# Mutating a minibinder against a Phocaeicola PAS domain-containing protein

The target, a PAS domain-containing protein from Phocaeicola, or possibly one domain of it: MAQTLYDVDESEEVARILFSPTMVQEGRISHNAFFLEQLRSGKWEKYLSVWRTLHKTPTRENVTFPPRTPGDEVFGYATLNVGIIHTQDIMDCTARVKRNVEDENHYHVGIFYELAQQPIVGRCDAVSFMALTMALANKATLIPFPK

The starting design, a 65-residue minibinder: DEEEDAERVFERLLKDMEFAGASEIRAVRRKYRRRRRRLSADSPSAREVLRSMDSIADDFFRKNR

This is the structural model for those sequences.
Amino acid sequence: MAQTLYDVDESEEVARILFSPTMVQEGRISHNAFFLEQLRSGKWEKYLSVWRTLHKTPTRENVTFPPRTPGDEVFGYATLNVGIIHTQDIMDCTARVKRNVEDENHYHVGIFYELAQQPIVGRCDAVSFMALTMALANKATLIPFPK
Amino acid sequence: DEEEDAERVFERLLKDMEFAGASEIRAVRRKYRRRRRRLSADSPSAREVLRSMDSIADDFFRKNR
Repeated sequence: MAQTLYDVDESEEVARILFSPTMVQEGRISHNAFFLEQLRSGKWEKYLSVWRTLHKTPTRENVTFPPRTPGDEVFGYATLNVGIIHTQDIMDCTARVKRNVEDENHYHVGIFYELAQQPIVGRCDAVSFMALTMALANKATLIPFPK
Repeated sequence: DEEEDAERVFERLLKDMEFAGASEIRAVRRKYRRRRRRLSADSPSAREVLRSMDSIADDFFRKNR
């Protein structure tokens, strides 16, 4: 079990927490949910943070995100199979789920994007990246938190 | 060129799908079909753009009937 949690297996499900009104559009997951953002520290994200649901299922109570902007609130999460994510490459843009080796938390994983085999850091306007994030949104299942 | 034309249509489609409410899905699909029909793809790069666009569109319209 501990060895499995080090390595991210393609059979696993991951969860993207939906904490901004731009991430859900009339009950539909927006591709904005999969964009890399600028962190509160001012640094640009190098990967999209996701939860390994094998270890912990997100709940309203265990998701503790500081609001980034006024009006942010946690709506629920989007689930995706890791193997499905790895098949969504579009043109020169790829997405891979990895454990960040510099992170001491074994359960902290991310979706790492590349464009033309170069890491994407922060905002990306390429059509292939926009399409890849739409593909992820189309494949994801929305799990709203109960009110 | 063919690739740029396809990419422009793809980018517009992505925006239309992003902001479409339930009542707009049929119109977005119709607009996409009209624009898609005008595109040609002789080059491998243009064909790849069209294949990707068609795949994304098919998934979206299937999910949002």

The site centres on a nonpolar helical surface formed by target V127, M130, A131, M134 and A135, with I90 and M91 in a neighbouring loop. Polar target residues border it, including E26, R28, S30 and H31 in one stretch and N138 and K139 in another.

The binder covers the nonpolar surface mainly with F10, L14 and M17 from helix 1 and I56 from helix 3. Around the turn after helix 1, it makes backbone hydrogen bonds to target R28 and E26.

All structures and binding effects described here are computed, not measured. Each round mutates the parent, the best design so far, and is judged against it. Mutations are always in the binder.

## Round 1: E11->Y, L14->F, E18->L

The predicted consequence of E11->Y, L14->F and E18->L is a large loss in complex formation. In the parent, these helix 1 residues meet the target in sequence: E11 at target V127, L14 at target M130, A131 and M134, and E18 at target H31. The variant cannot be placed reliably. Its new rings may crowd the interface, but no single mutation can be blamed. The starting design remains the parent.

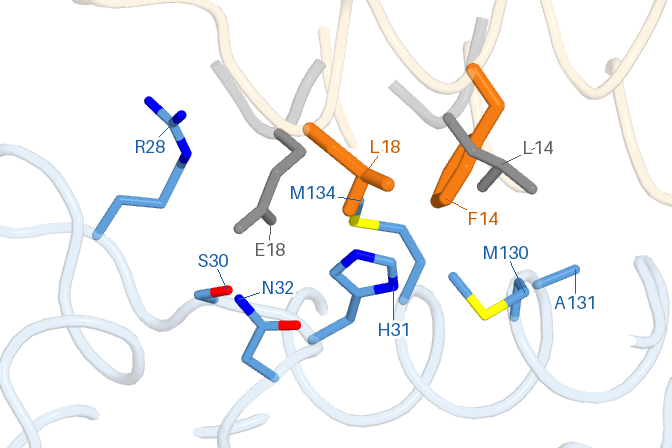
E18->L and L14->F laid onto the parent's pose near target H31, M130 and M134, with old side chains gray, new ones orange and target residues blue. Only one of the repeated predictions is pictured each time, with dashes for its possible hydrogen bonds; the text follows the consensus of the predictions, so the two can differ.

## Round 2: E18->D

The E18->D variant is predicted to bind the target far worse, and is discarded. Binder E18 rests against target H31, whereas the variant has no dependable bound position. Aspartate keeps the charge but is one methylene shorter, which suggests that negative charge alone is insufficient and that reach or helix preference matters.

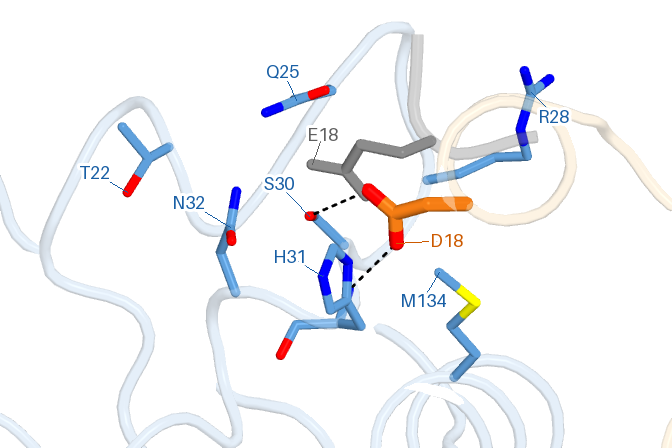
E18->D beside target R28, S30 and H31.

## Round 3: M17->Y, E18->T, G21->Y

With M17->Y, E18->T and G21->Y, modelled binding drops sharply. Binder M17 lies against target M134 and makes a backbone hydrogen bond to target R28, while G21 only grazes target E26. No clear complex emerges from the variant. Two rings and a beta-branched threonine could distort the helix end and its turn. The parent is kept.

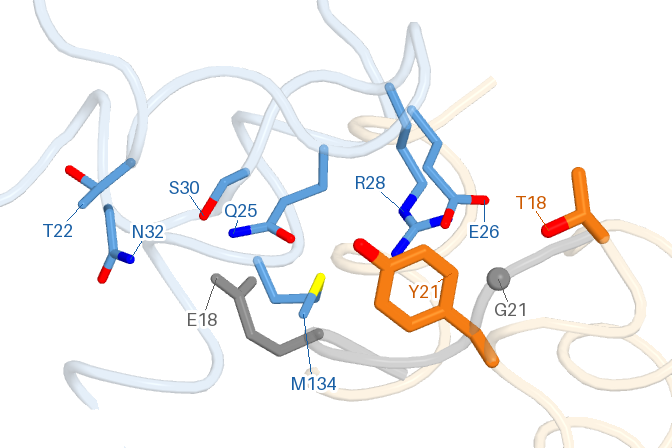
G21->Y and E18->T overlaid on the parent's pose, with target E26, R28 and S30.

## Round 4: M17->D, E48->F, F60->W

Together, M17->D, E48->F and F60->W are computed to be strongly affinity-reducing. The original side chains contact target M134, M91 and R28, respectively; the replacements cannot be located with confidence. Aspartate beside a nonpolar methionine is one plausible cost, since burying a charge strips away its water. None of the three is retained.

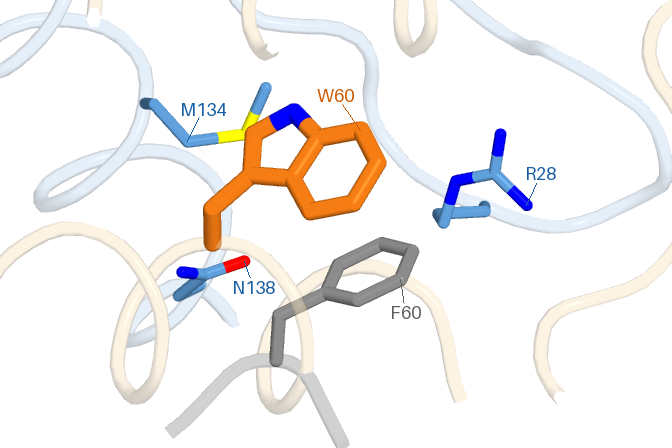
F60->W on the parent's pose, near target R28, M134 and N138.

## Round 5: E18->Q, I56->N, D59->S

After E18->Q, I56->N and D59->S, predicted target engagement is greatly reduced relative to the parent, which stands. Binder I56 nestles among target I90, M134 and A135, and D59 forms a salt bridge with target K139. The mutations make a hydrophobic contact polar and remove the charges at 18 and 59. Any of these could explain why the variant finds no settled placement.

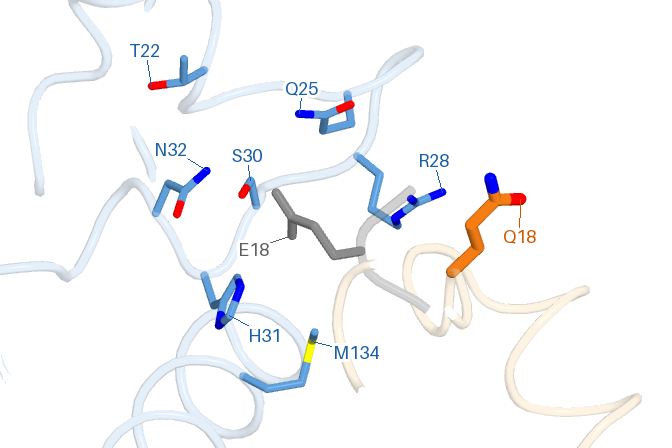
E18->Q superimposed on the parent's pose, beside target S30, H31 and N32.

## Round 6: E18->L, G21->R, F60->D

The expected result of E18->L, G21->R and F60->D is a large loss in affinity, so the parent is unchanged. Binder F60 lies against target R28. Aspartate might seem a natural partner for arginine, but it gives up the ring's broad surface. With two other mutations present and no trustworthy structure, its contribution is unresolved.

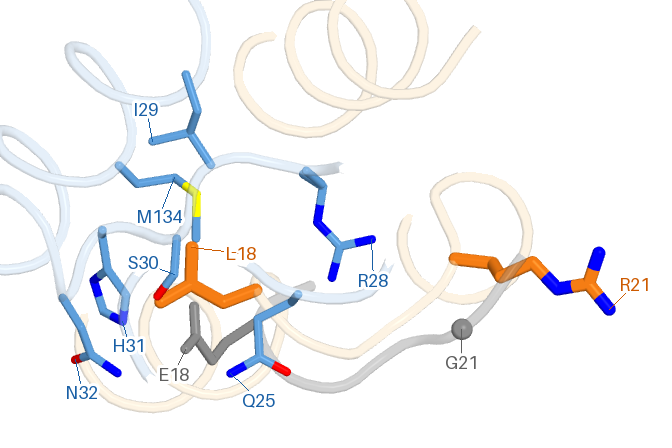
E18->L and G21->R on the parent's pose, with target Q25, R28 and H31.

## Round 7: E7->N, A22->Y, I56->T

For E7->N, A22->Y and I56->T, the computed effect on complex formation is a heavy loss. In the parent, E7 has no persistent contact, A22 makes a backbone hydrogen bond to target E26, and I56 occupies the nonpolar centre. The smaller, more polar threonine may cover that centre poorly, although the variant's geometry is uncertain. The set is dropped.

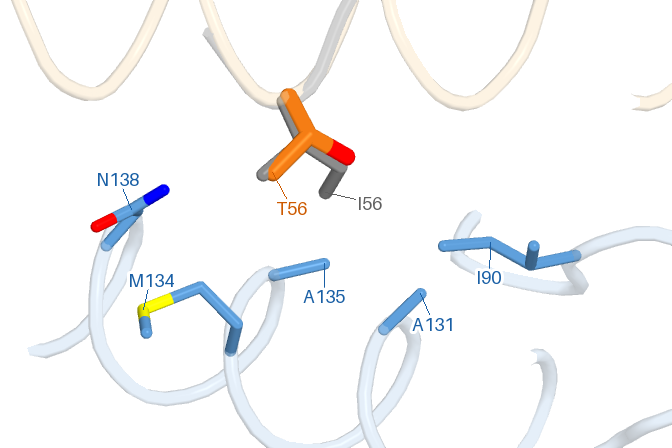
I56->T laid onto the parent's pose among target I90, M134 and A135.

## Round 8: L14->M, F60->Y, K63->R

The variant carrying L14->M, F60->Y and K63->R is predicted to bind much more weakly and is set aside. Binder K63 hydrogen-bonds to the backbone of target A137, N138 and A140. Each mutation preserves broad chemical character, yet no convincing complex results, suggesting that at least one of these positions is sensitive to exact shape.

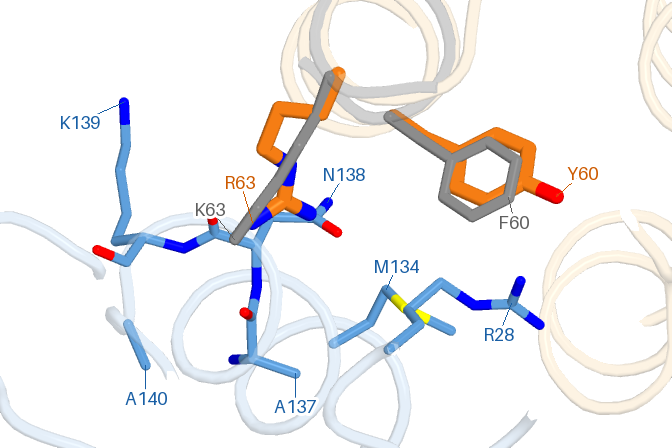
K63->R and F60->Y on the parent's pose, near target R28, N138 and A140.

## Round 9: G21->F

With G21->F, binding falls steeply in the model, and the parent stays. The glycine's faint contact with target E26 does not explain this, and the variant gives no reliable arrangement to inspect. Glycine adopts backbone angles that other residues resist, so the turn may depend on it.

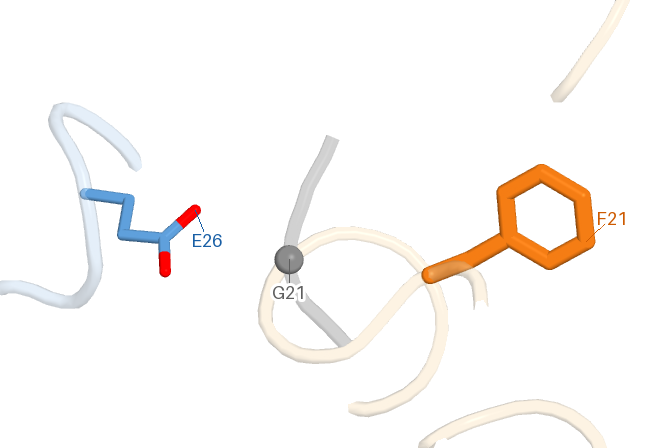
G21->F overlaid on the parent's pose beside target E26.

## Round 10: L14->Y, E18->D, I56->T

The combination L14->Y, E18->D and I56->T is predicted to be strongly affinity-reducing and is not kept. Binder L14 and I56 both contact target M134, and both replacements would bring hydroxyl groups to this nonpolar patch. Their new contacts are undetermined, and since E18->D was damaging alone, the result says little about them.

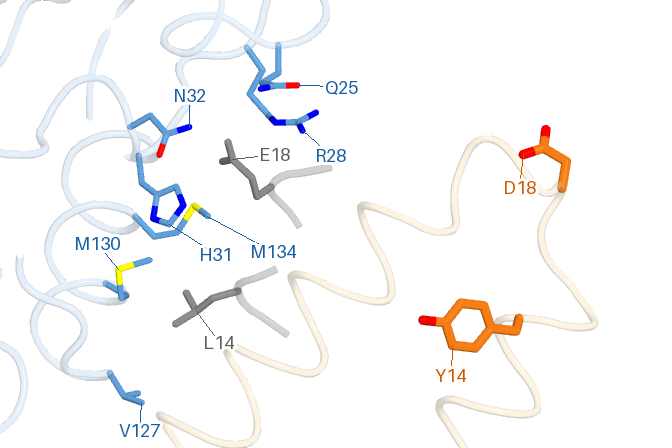
E18->D and L14->Y on the parent's pose, with target H31, M130 and M134.

## Round 11: L14->W, E48->V, F60->L

With L14->W, E48->V and F60->L, computed target engagement is far below that of the parent, which is retained. No well-defined binding mode appears. Tryptophan may be too large for the space L14 fills against target M130, A131 and M134, but the changes facing target M91 and R28 could also contribute.

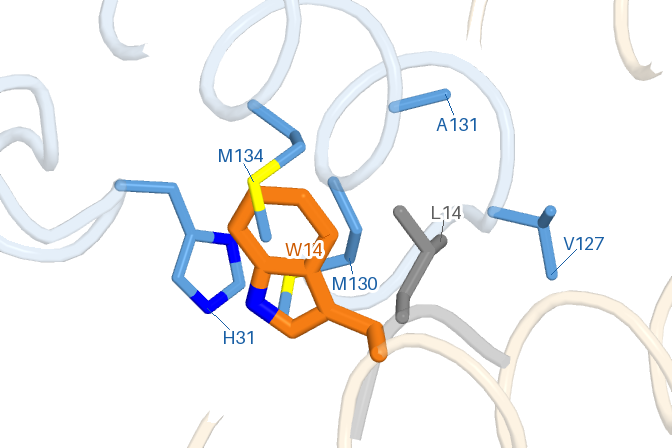
L14->W superimposed on the parent's pose, near target M130, A131 and M134.

## Round 12: E11->V, G21->F, F60->L

The expectation for E11->V, G21->F and F60->L is a major loss in affinity. The parent's residues meet target V127, E26 and R28, respectively, while the variant's placement is unclear. G21->F could account for the loss by itself, leaving the other two mutations unjudged. All are discarded.

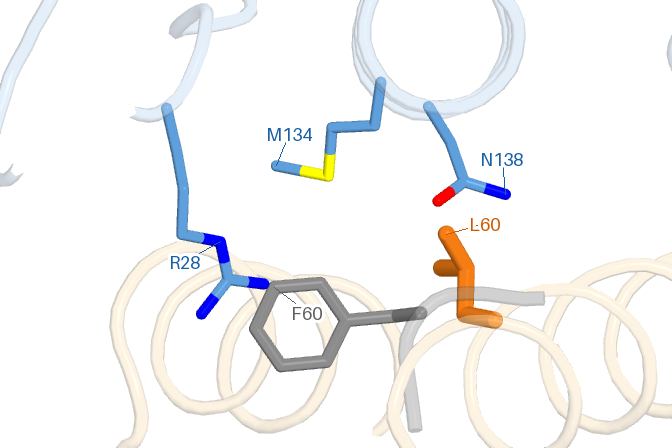
F60->L with target R28, M134 and N138.

## Round 13: A22->Y

The modelled consequence of A22->Y is a large loss in complex formation, and alanine stays. Binder A22 begins helix 2 and bonds to target E26 through the backbone. Tyrosine could in principle keep such a bond, yet the variant has no credible docked position. Its bulk may prevent the turn from approaching the target.

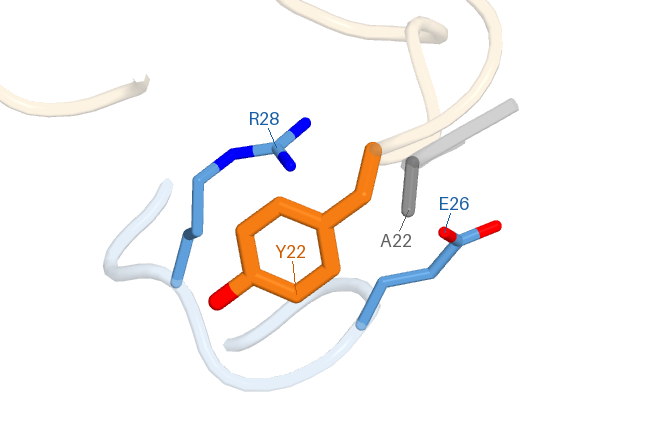
A22->Y beside target E26 and R28.

## Round 14: F10->Y, A20->G, N64->Y

The F10->Y, A20->G and N64->Y variant is expected to bind far worse, so the starting design is still the parent. Binder F10 contacts target M91, V127 and A131; A20 makes a backbone hydrogen bond to target R28, which N64 merely brushes. A buried hydroxyl or a looser turn might be responsible, but the variant's structure is too uncertain to tell.

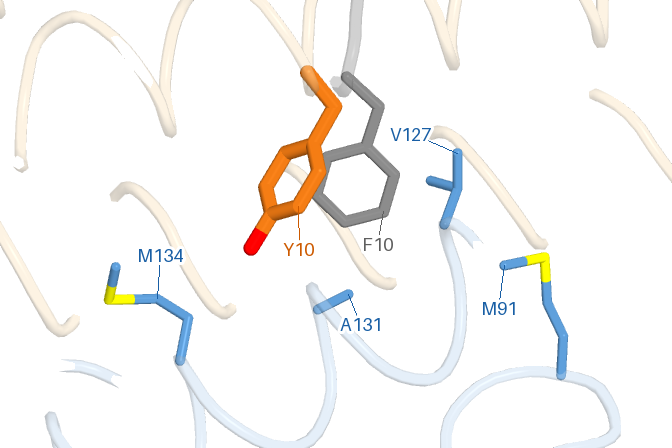
F10->Y among target M91, V127 and A131.

## Round 15: F19->S, E48->R, S55->Y

With F19->S, E48->R and S55->Y, modelled binding rises sharply, and this variant becomes the parent. Where S55 had no lasting contact, Y55 reaches from helix 3 to hydrogen-bond with target Q88. R48 lies against target M91, as the glutamate did. Position 19, previously without a steady partner, now skims target Q25, and binder I56 adds a contact with target A131.

The tyrosine's longer reach is an attractive explanation. However, removing an apparently unused phenylalanine or reversing the charge at 48 may also help, so the credit belongs to the set.

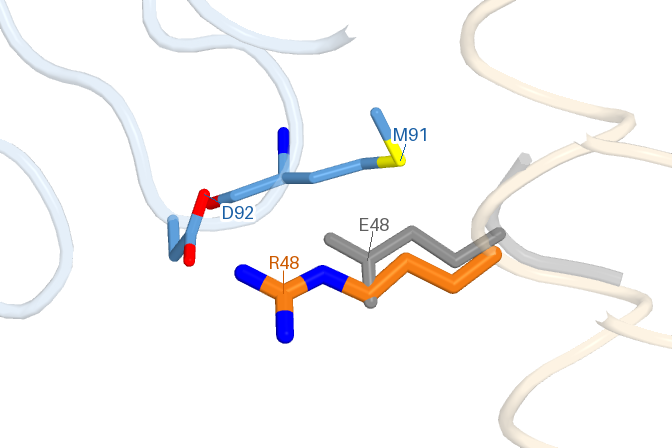
E48->R beside target M91 and D92.

## Round 16: F60->Q

On the new parent, F60->Q is computed to be strongly affinity-reducing and is rejected. The phenyl ring lies against target R28, whereas the glutamine variant cannot be positioned reliably. This single mutation isolates position 60 and suggests that a flat, nonpolar ring suits the arginine, perhaps through a cation–pi interaction.

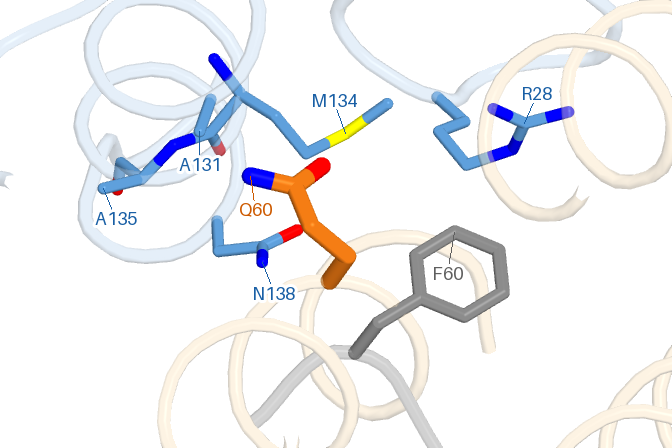
F60->Q on the parent's pose, near target R28, M134 and N138.

## Round 17: G21->R

After G21->R, predicted target engagement is much reduced relative to the parent, so glycine is kept. Here the complex can be inspected. R21 makes fuller contact with target E26, and binder E18 gains a hydrogen bond to target H31, but binder I56 loses contact with target M134. One inference is that altering the turn shifts the binder, trading central packing for less valuable contacts at the edge.

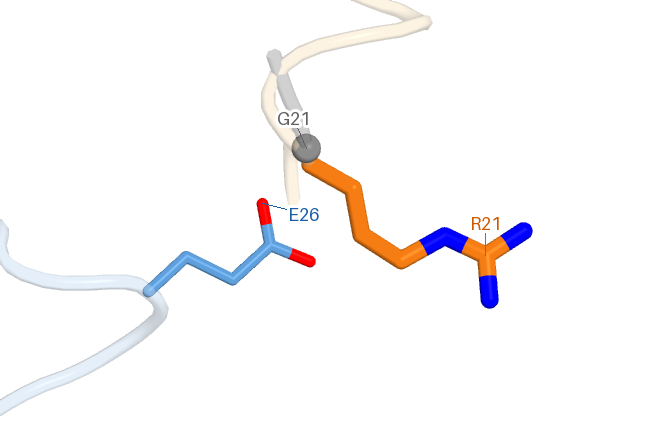
G21->R beside target E26.

## Round 18: F10->P, G21->P, R48->F

For F10->P, G21->P and R48->F, the prediction is a severe loss in affinity, and the parent holds. Binder F10 and R48 both touch target M91, with F10 also covering target V127 and A131. The variant yields no firm placement. Proline lacks the amide hydrogen a helix needs and restricts backbone angles, so it may disrupt both helix 1 and the turn.

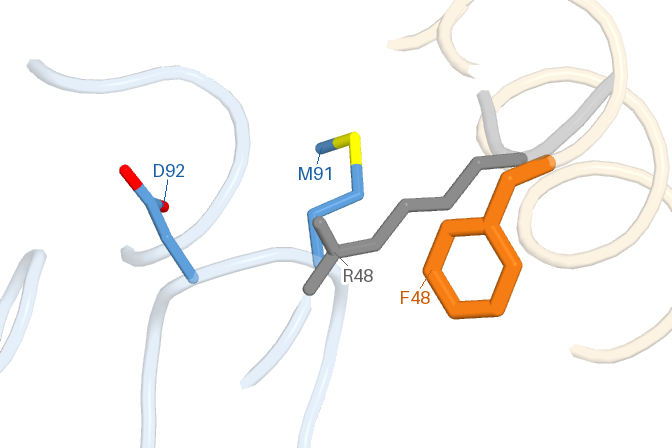
R48->F laid onto the parent's pose, with target M91 and D92.

## Round 19: E11->R

The predicted consequence of E11->R is a gain in complex formation, and the mutation is carried forward. R11 keeps the contact with target V127 and adds a hydrogen bond to the backbone of target D125. Arginine is longer than glutamate and can donate to a backbone carbonyl, which plausibly explains the gain.

Elsewhere, binder E18 gains a backbone hydrogen bond to target R28 and a contact with target S30, and binder R62 no longer sits near the like charge of target K139. The hydrogen bonds from A22 to target E26 and from K63 to target A137 are lost.

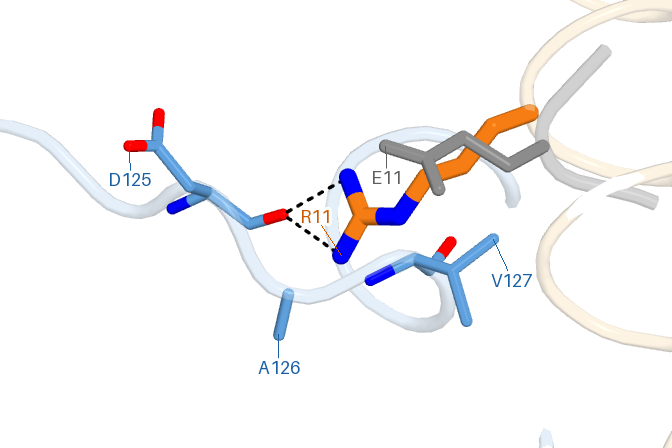
E11->R with target D125, A126 and V127.

## The resulting design

The best design combines E11->R, F19->S, E48->R and S55->Y. Its modelled interface is well defined, and it is predicted to bind far better than the start.

Its sequence: DEEEDAERVFRRLLKDMESAGASEIRAVRRKYRRRRRRLSADSPSARRVLRSMDYIADDFFRKNR

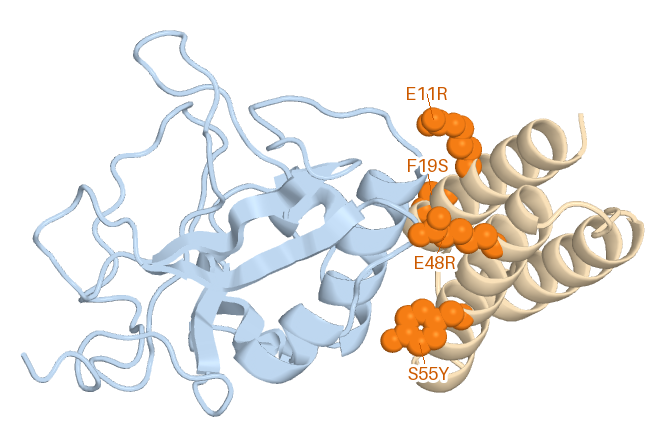
The whole final complex, with the target pale blue, the binder pale orange and side chains that differ from the start as orange spheres.

## What this target wants

The predictions favor a nonpolar centre, with binder F10, L14, M17 and I56 covering the target helix from V127 to A135. Bulkier or more polar replacements there appeared only in losing combinations, so their individual costs are unknown. Single mutations give firmer support for glutamate at 18 beside target S30 and H31, glycine at 21, alanine at 22, and phenylalanine at 60 against target R28.

At the rim, the predictions favor polar side chains that reach a partner: R11 to the backbone of target D125, and Y55, introduced with S19 and R48, to target Q88. The best design also retains D59 paired with target K139 and K63 bonded to the backbone of target N138 and A140.

They argue against enlarging the small residues at the turn, shortening E18, or replacing the ring of F60. The favored approach is to preserve the centre and turn while adding hydrogen bonds around them.